Scientist: How does the starting antibody Fv sit on its target, a SnoaL-like domain protein from Pseudomonadota?

The target is: MNFAEANKQLVREAFRPWEAGDSGPLFELIAEDVLWTVIGSTPASGVFHSKRALIDNAFAPLLDSLEDGLKTTFVDLAAEGEKVFLRFESTGHALNGVEYKQAYCWAMVMRDAKIVEITAYLDTDLLARVFA

The starting design is: VH: QVQLVQSGAEVKKPGASVKVSCKAFGYIDTDPYSHWVRQAPGQGLEWVGWINLDDGTTNYAQKFQGRVTMTRDTSISTAYMELSRLRSDDTAVYYCARLPVDFSSPDQTTYWGQGTMVTVSS VL: DIQMTQSPSSVSASVGDRVTIACRASQSVFDSLNWYQQRPGKAPQLLIYAADKLASGVPSRFSGSGSGTDFTLTINSLQPEDFATYYCQQTLGMRLTFGGGTKLEIK

Predicted structure:
């Protein structure tokens, strides 16, 4: 089995429901003890040592700052060995008036069909302005 | 061991304001958020907002922004919610509550005041 | 804010029945979903937290399931004391929202 191709398929299928607002399948693919880094020095940035920590300390504060949440759209992905790079976009409208048109790249490591590391690259200036 | 005791029922005319108090007894420093939730007669629960009892910061539901003010007096362990420019559809029971959210703890519970009926009659 | 939609708005059932109540969020709340029971004239009581975990002292006939946007509260073998209104509540962030409630009436 080619790990890269199998991992790409897992991520692609898990991401699909998120485009309709359901991040559950992707969330299930992420290990409970994932090491998740959000780059930058924004209020949502940091190194999180569990899926729950990321959700509570990054994703939830972001959603609290938005009128009606995010619309998420797949762009592409590539894989080599255990590494998967997922590109996607998210759009929303912040309560403070900022238009949140974000482009993400998640650099992931997968083991045993689970995502065990994520580094999220994004426009940190835009993210910081949502919290301003 | 935590007990929340609210002020008594209020009858108000449209256009007036009401201020409801919520005094805490027992140990309260593990979760500083005092939430307010209301319920109109025969209707569902509606979150009004919270006040952080440690620093006085607040967060209000969009529906109430501009009409609600939450304050606290830490010297008497009391939170307050004031709702202004009252109208008949503000008639409801108003609860204060401690509603911790923590996936890592197996002993989850909530604490609610007894409720304060606010009646707005024209 | 995240909108929570409950269905049905009311249900009539007999003691011993299995009852299922649904809750849908307008966007994913992961497993940050609570269920409350409110008996007439009383403050709400927590039943289920984190979508599927029983709160302290809650009978095992209650169970929760789901994640993301679709959640279910199930009461197995309905008892007379279960006559109440049930609310879901998302807890993803600090800006909480409740579902509209489901009134359970015992035949």

Colleague: Every structure and binding outcome here is computed, and none is measured. Numbering is sequential along each chain. Binder residues carry VH or VL, and the rest are the target's.

In CDR-L1, VL Phe30 rests against Phe27, Ile55 and Phe59, while VL Asp31 and VL Ser32 engage Arg52. In CDR-L3, VL Leu92 meets Ala60 and Leu63, and the nearby backbone hydrogen-bonds to Asp64. Those target residues lie in helices. VL Asp1, VL Gln27 and VL Ser28 hydrogen-bond to the target's loops.

Scientist: VL Ser32 hydrogen-bonds to Arg52. Does the VL Ser32→Tyr variant hold the target more tightly?

Colleague: Seemingly yes, by the prediction, and it becomes the parent sequence for what follows. Tyrosine keeps that bond, adds one to Asp56 and lies against Arg52, Ile55 and Asp56. Its ring probably covers helical surface that serine cannot reach.

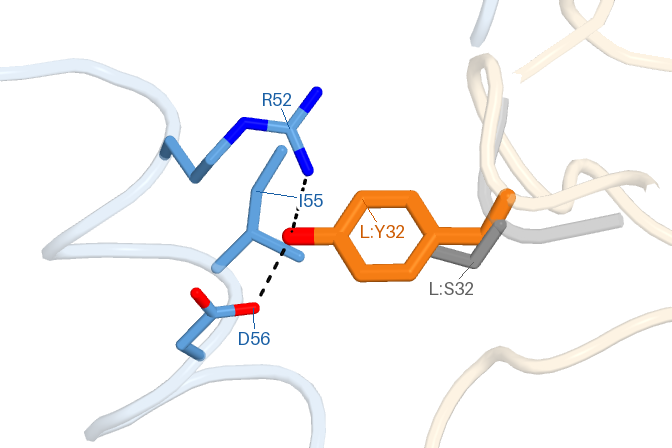
VL Ser32→Tyr is shown with the old side chain gray, the new one orange, and target Arg52, Ile55 and Asp56 blue. Dashes in these pictures mark polar contacts in a single prediction; some don't hold up in repeat predictions, and the text doesn't count them.

Scientist: VL Ser28 bonds to Gly21 and Ser23, VL Phe30 covers the hydrophobic patch, and VL Asp31 pairs with Arg52. Would VL Ser28→Gln, VL Phe30→Trp and VL Asp31→Leu together hurt binding?

Colleague: Yes, they're predicted to hurt badly. No reliable pose emerges. Crowding or the missing charge could contribute, but no single change can be blamed.

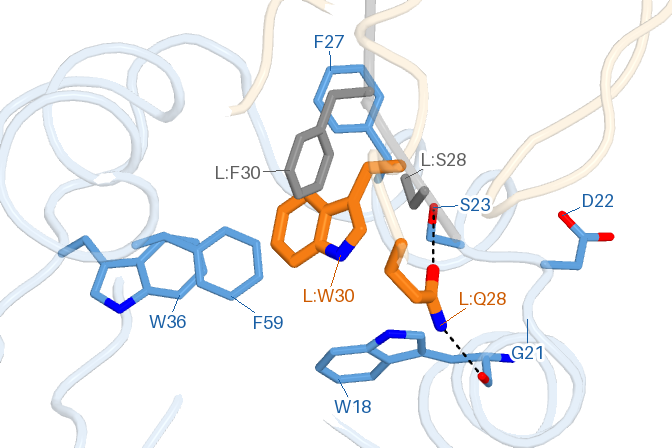
VL Phe30→Trp and VL Ser28→Gln appear near target Gly21, Ser23, Phe27 and Phe59.

Scientist: Suppose VL Leu92→Tyr were present, where leucine now touches Leu63. Would this be a poorer binder?

Colleague: Yes, a far poorer one is predicted. Its placement is too uncertain to describe, though the ring may be too bulky here.

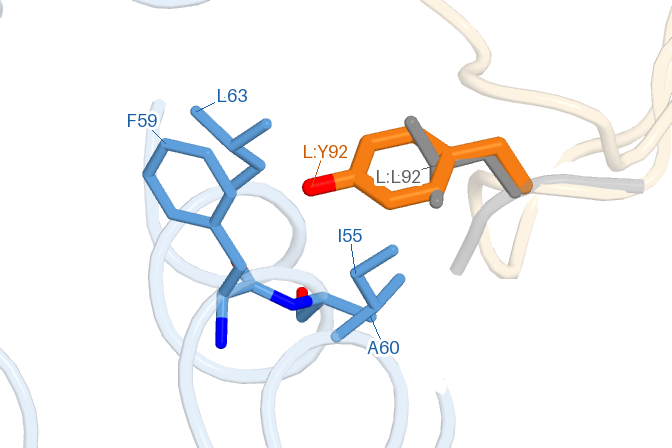
VL Leu92→Tyr is drawn with target Ile55, Phe59, Ala60 and Leu63.

Scientist: VL Phe30 contacts Phe27, Ile55 and Phe59. Does VL Phe30→Val give a tighter hold?

Colleague: Seemingly not; the modelled grip loosens sharply, leaving no trustworthy pose. Valine is hydrophobic too, but probably too short to span the patch.

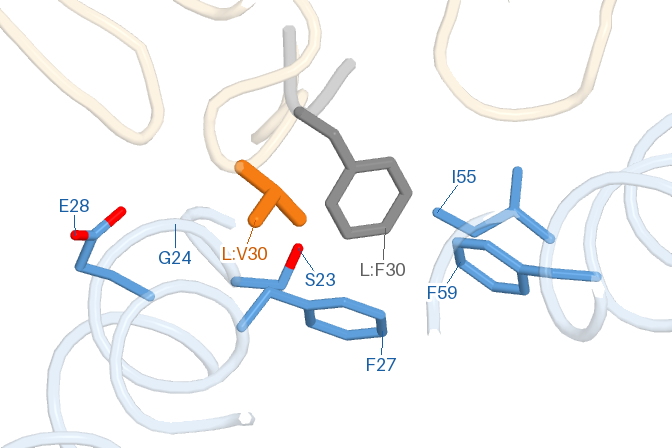
VL Phe30→Val appears beside target Phe27, Ile55 and Phe59.

Scientist: VL Asp31 forms a salt bridge with Arg52. In CDR-L3, VL Gly93 grazes Ala60 and Asp64, and VL Met94 meets Asp64 through packing and a backbone hydrogen bond. Would VL Asp31→Tyr, VL Gly93→Asn and VL Met94→Lys hurt?

Colleague: Yes, a large loss is predicted. VL Tyr31 touches and hydrogen-bonds to Arg52, but the salt bridge goes, and VL Tyr32 loses that arginine. VL Asn93 only brushes Asp64, and VL Lys94 touches it without the backbone bond. The disturbed polar network may be responsible, though this step doesn't separate the changes.

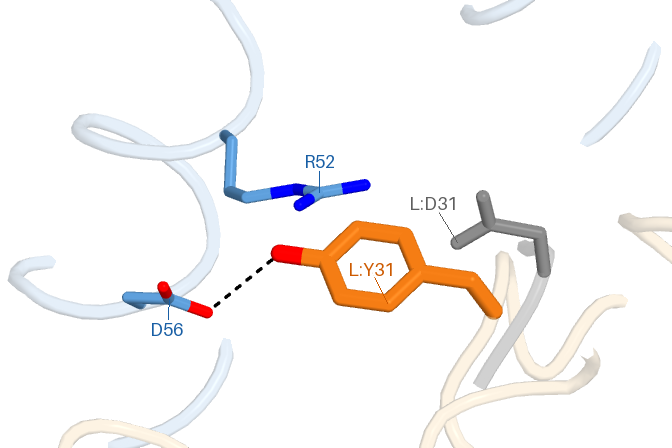
VL Asp31→Tyr is shown with target Arg52 and Asp56.

Scientist: Suppose VH Leu53→Pro were present in CDR-H2, where leucine has no lasting target contact. Would the binder be poorer?

Colleague: No, it's predicted to be about as good as before. Proline doesn't engage the target either, which likely explains it. The parent sequence keeps leucine.

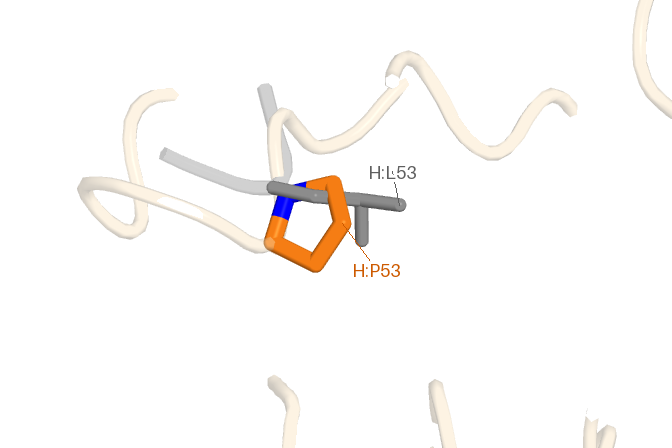
VH Leu53→Pro is shown with no target residue close enough to draw.

Scientist: VL Tyr32 bonds to Arg52 and Asp56 and leans on Ile55. Does the VL Tyr32→Trp variant hold on more tightly?

Colleague: Seemingly not; its computed grip is much looser. The pose is unresolved, but tryptophan is larger and lacks the hydroxyl, so it may suit neither the space nor the polar partners.

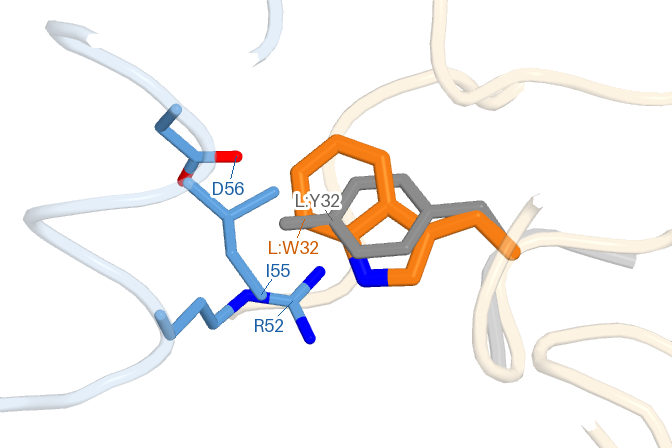
VL Tyr32→Trp appears with target Arg52, Ile55 and Asp56.

Scientist: In CDR-L3, VL Arg95 hydrogen-bonds to the backbone of Asp64 and Leu66. Would VL Arg95→Trp hurt how the binder sticks?

Colleague: Yes, it's predicted to hurt. Tryptophan rests against Asp64 but makes neither bond. Arginine's flexible reach and hydrogen-bond donors probably suit that backbone better.

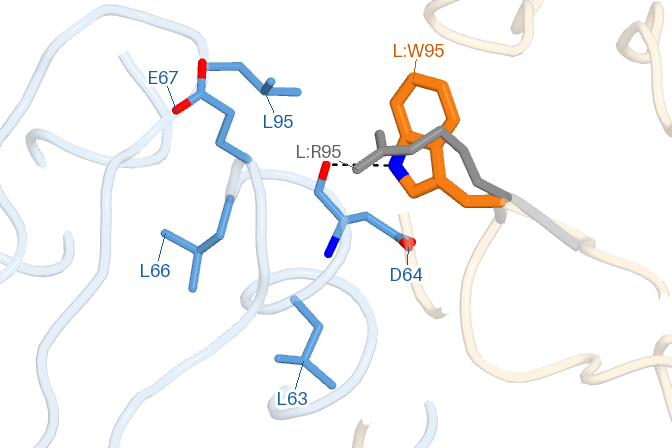
VL Arg95→Trp is drawn near target Asp64, Leu66 and Leu95.

Scientist: VH Phe103, in CDR-H3, leans on Arg52. VL Ser28 contacts Gly21, Asp22 and Ser23, and VL Met94 contacts Asp64. Suppose VH Phe103→Ser, VL Ser28→Met and VL Met94→Lys were present. Would the binder be poorer?

Colleague: No, a better one is predicted, and all three enter the parent sequence. VH Ser103 hydrogen-bonds to Arg52, VL Met28 trades serine's contacts for packing against Gly24, and VL Lys94 keeps the backbone bond to Asp64. These mixed gains and losses don't reveal which change helps.

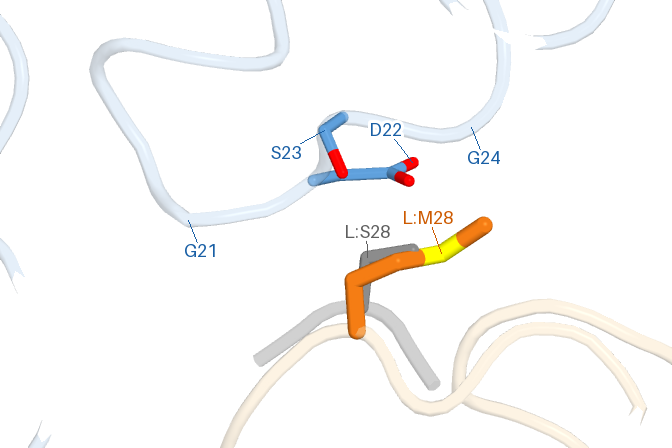
VL Ser28→Met is shown beside target Gly21, Asp22, Ser23 and Gly24.

Scientist: VL Tyr32 still bonds to Arg52 and Asp56 while touching Ile55. Does VL Tyr32→Met tighten the hold?

Colleague: Seemingly not; the predicted grip loosens. Methionine touches Arg52 and Ile55 but loses Asp56 and the hydrogen bonding, suggesting that packing alone cannot match tyrosine.

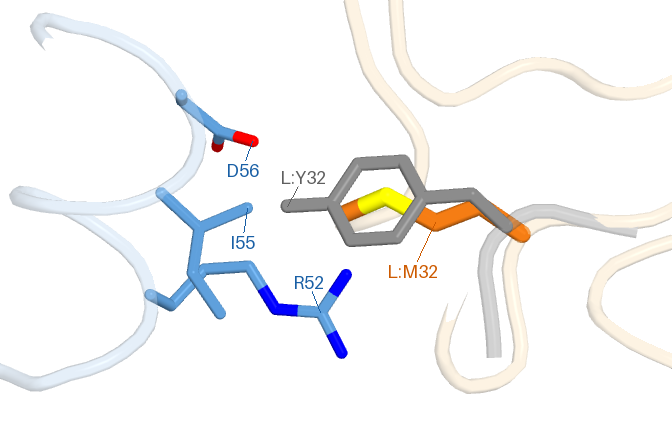
VL Tyr32→Met appears with target Arg52, Ile55 and Asp56.

Scientist: VH Thr110, in CDR-H3, has no persistent target contact. Would VH Thr110→Asp hurt?

Colleague: Yes, it's expected to hurt. Aspartate doesn't engage the target either, though VL Leu92 loses Leu63. The effect may be indirect; the contacts don't explain how.

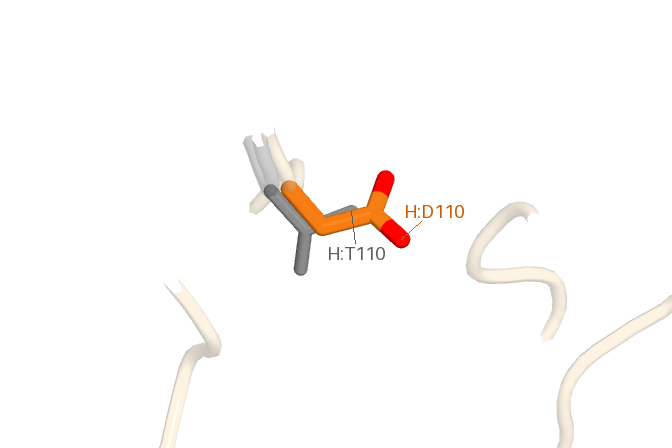
VH Thr110→Asp is shown with the old binder laid onto the new pose and no target residue close enough to draw.

Scientist: Suppose VL Tyr32→Asp replaced the ring lying against Arg52, Ile55 and Asp56. Would that make a poorer binder?

Colleague: Yes, a poorer one, by the prediction. Aspartate forms a salt bridge with Arg52 but sits near the similarly charged Asp56. Repulsion and lost packing probably outweigh the new pairing.

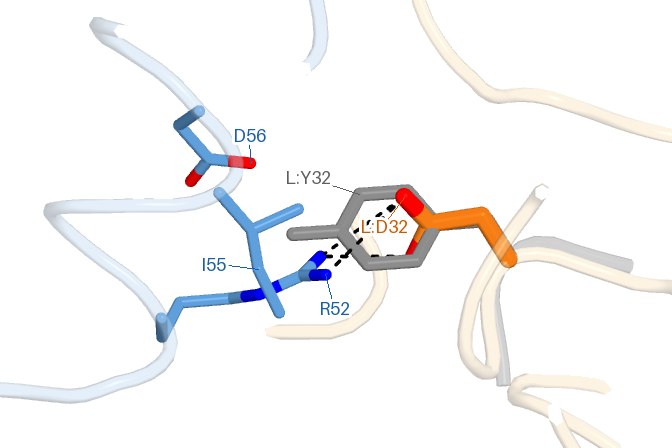
VL Tyr32→Asp is drawn with target Arg52, Ile55 and Asp56.

Scientist: VL Met28 rests against Gly24. Does the VL Met28→Gly variant hold on more tightly?

Colleague: Seemingly yes, in the model, and glycine joins the parent sequence. The backbone-to-backbone bond with Gly21 returns, VL Phe30 reaches Gly24, and framework VL Thr69 touches Asp22 again. Removing the long side chain may let the loop settle closer.

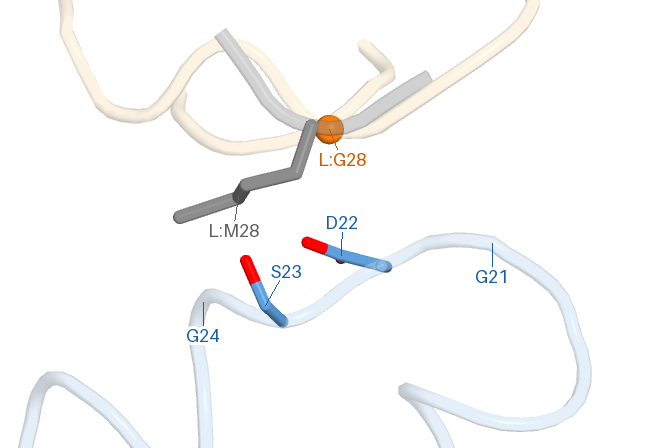
VL Met28→Gly appears beside target Gly21, Asp22, Ser23 and Gly24.

Scientist: VL Phe30 now covers Gly24, Phe27, Ile55 and Phe59. Would VL Phe30→Leu hurt?

Colleague: Yes, weaker binding is predicted. Leucine keeps Phe27 and Ile55 but misses Gly24 and Phe59. As with valine, a smaller side chain seems unable to cover the whole patch.

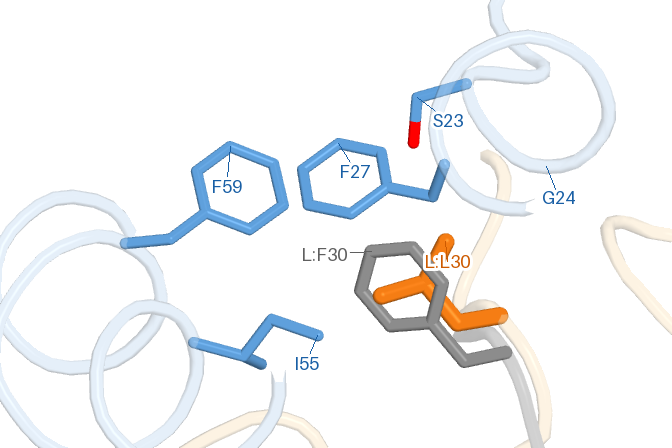
VL Phe30→Leu is shown with target Gly24, Phe27, Ile55 and Phe59.

Scientist: VL Leu92 nestles against Ala60 and Leu63. Suppose VL Leu92→His were present. Would the binder be poorer?

Colleague: Yes, far poorer in the prediction. Histidine touches the same residues, while VL Phe30 loses Gly24 and contacts around Asp64 rearrange. That hardly explains so large a drop, but histidine and tyrosine together suggest that polar rings fit this hydrophobic spot badly.

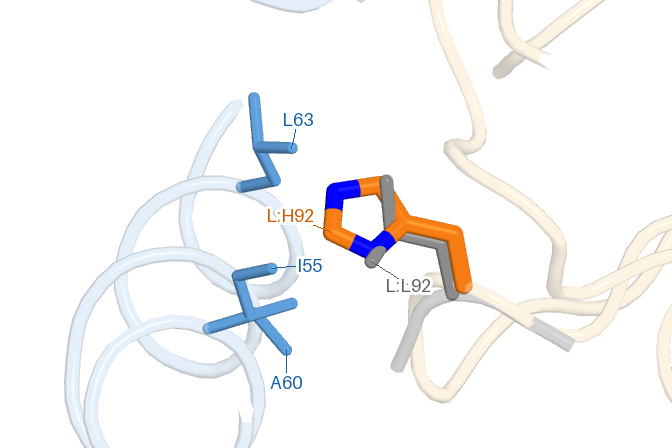
VL Leu92→His appears near target Ile55, Ala60 and Leu63.

Scientist: VL Gln27 bonds to the backbone of Asp68, VL Gly28 bonds to Gly21, and VL Gly93 skims Ala60 and Asp64. Do VL Gln27→His, VL Gly28→His and VL Gly93→Asn tighten the hold?

Colleague: Seemingly not; the computed grip loosens greatly. VL His27 has no stable partner, VL His28 touches Gly24, and VL Asn93 meets Leu63. Losing the bonds to the target's backbone may matter, but the individual effects are unknown.

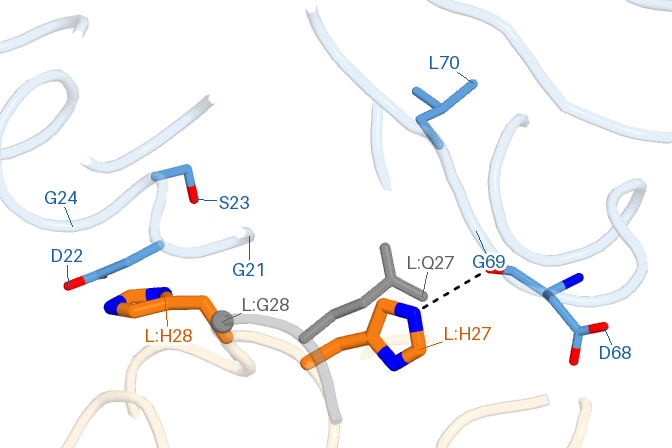
VL Gly28→His and VL Gln27→His are drawn near target Gly21, Gly24, Asp68 and Gly69.

Scientist: Which design comes out best overall?

Colleague: The one carrying VL Ser28→Gly, VL Ser32→Tyr, VL Met94→Lys and VH Phe103→Ser relative to the start. It is predicted to bind far better than the start, with a confidently modelled interface.

Its sequence is: VH: QVQLVQSGAEVKKPGASVKVSCKAFGYIDTDPYSHWVRQAPGQGLEWVGWINLDDGTTNYAQKFQGRVTMTRDTSISTAYMELSRLRSDDTAVYYCARLPVDSSSPDQTTYWGQGTMVTVSS VL: DIQMTQSPSSVSASVGDRVTIACRASQGVFDYLNWYQQRPGKAPQLLIYAADKLASGVPSRFSGSGSGTDFTLTINSLQPEDFATYYCQQTLGKRLTFGGGTKLEIK

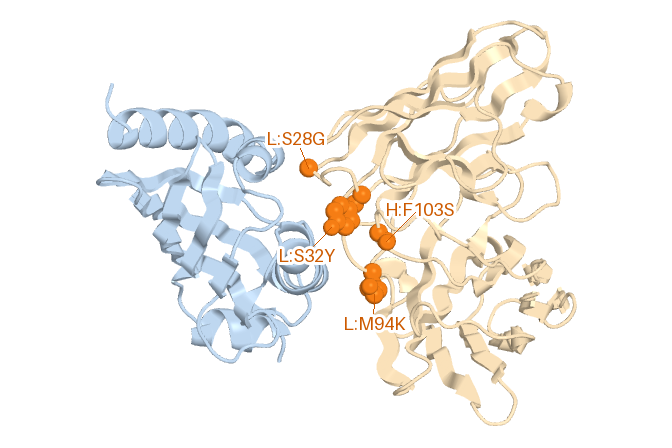
The whole complex shows the target in pale blue, the binder in pale orange, and side chains that differ from the start as orange spheres.

Scientist: So what does this target want from a binder?

Colleague: The predictions favor an interface carried mainly by VL. VL Phe30 spans the hydrophobic patch, VL Leu92 offers an aliphatic surface to Ala60 and Leu63, and VL Tyr32 combines packing with hydrogen bonds to Arg52 and Asp56. They also favor tiny VL Gly28 beside Gly21 and long, polar VL Arg95 near Asp64.

VL Gln27 and VL Asp31 make plausible polar contacts, but neither is changed alone. The separate value of VL Lys94 and VH Ser103 is likewise unknown.

The predictions argue against smaller aliphatic residues at VL position 30, polar rings at VL 92, tryptophan at VL 32 or 95, and aspartate at VH 110. At VL 32, they also disfavor settling for only packing or only a charge pair.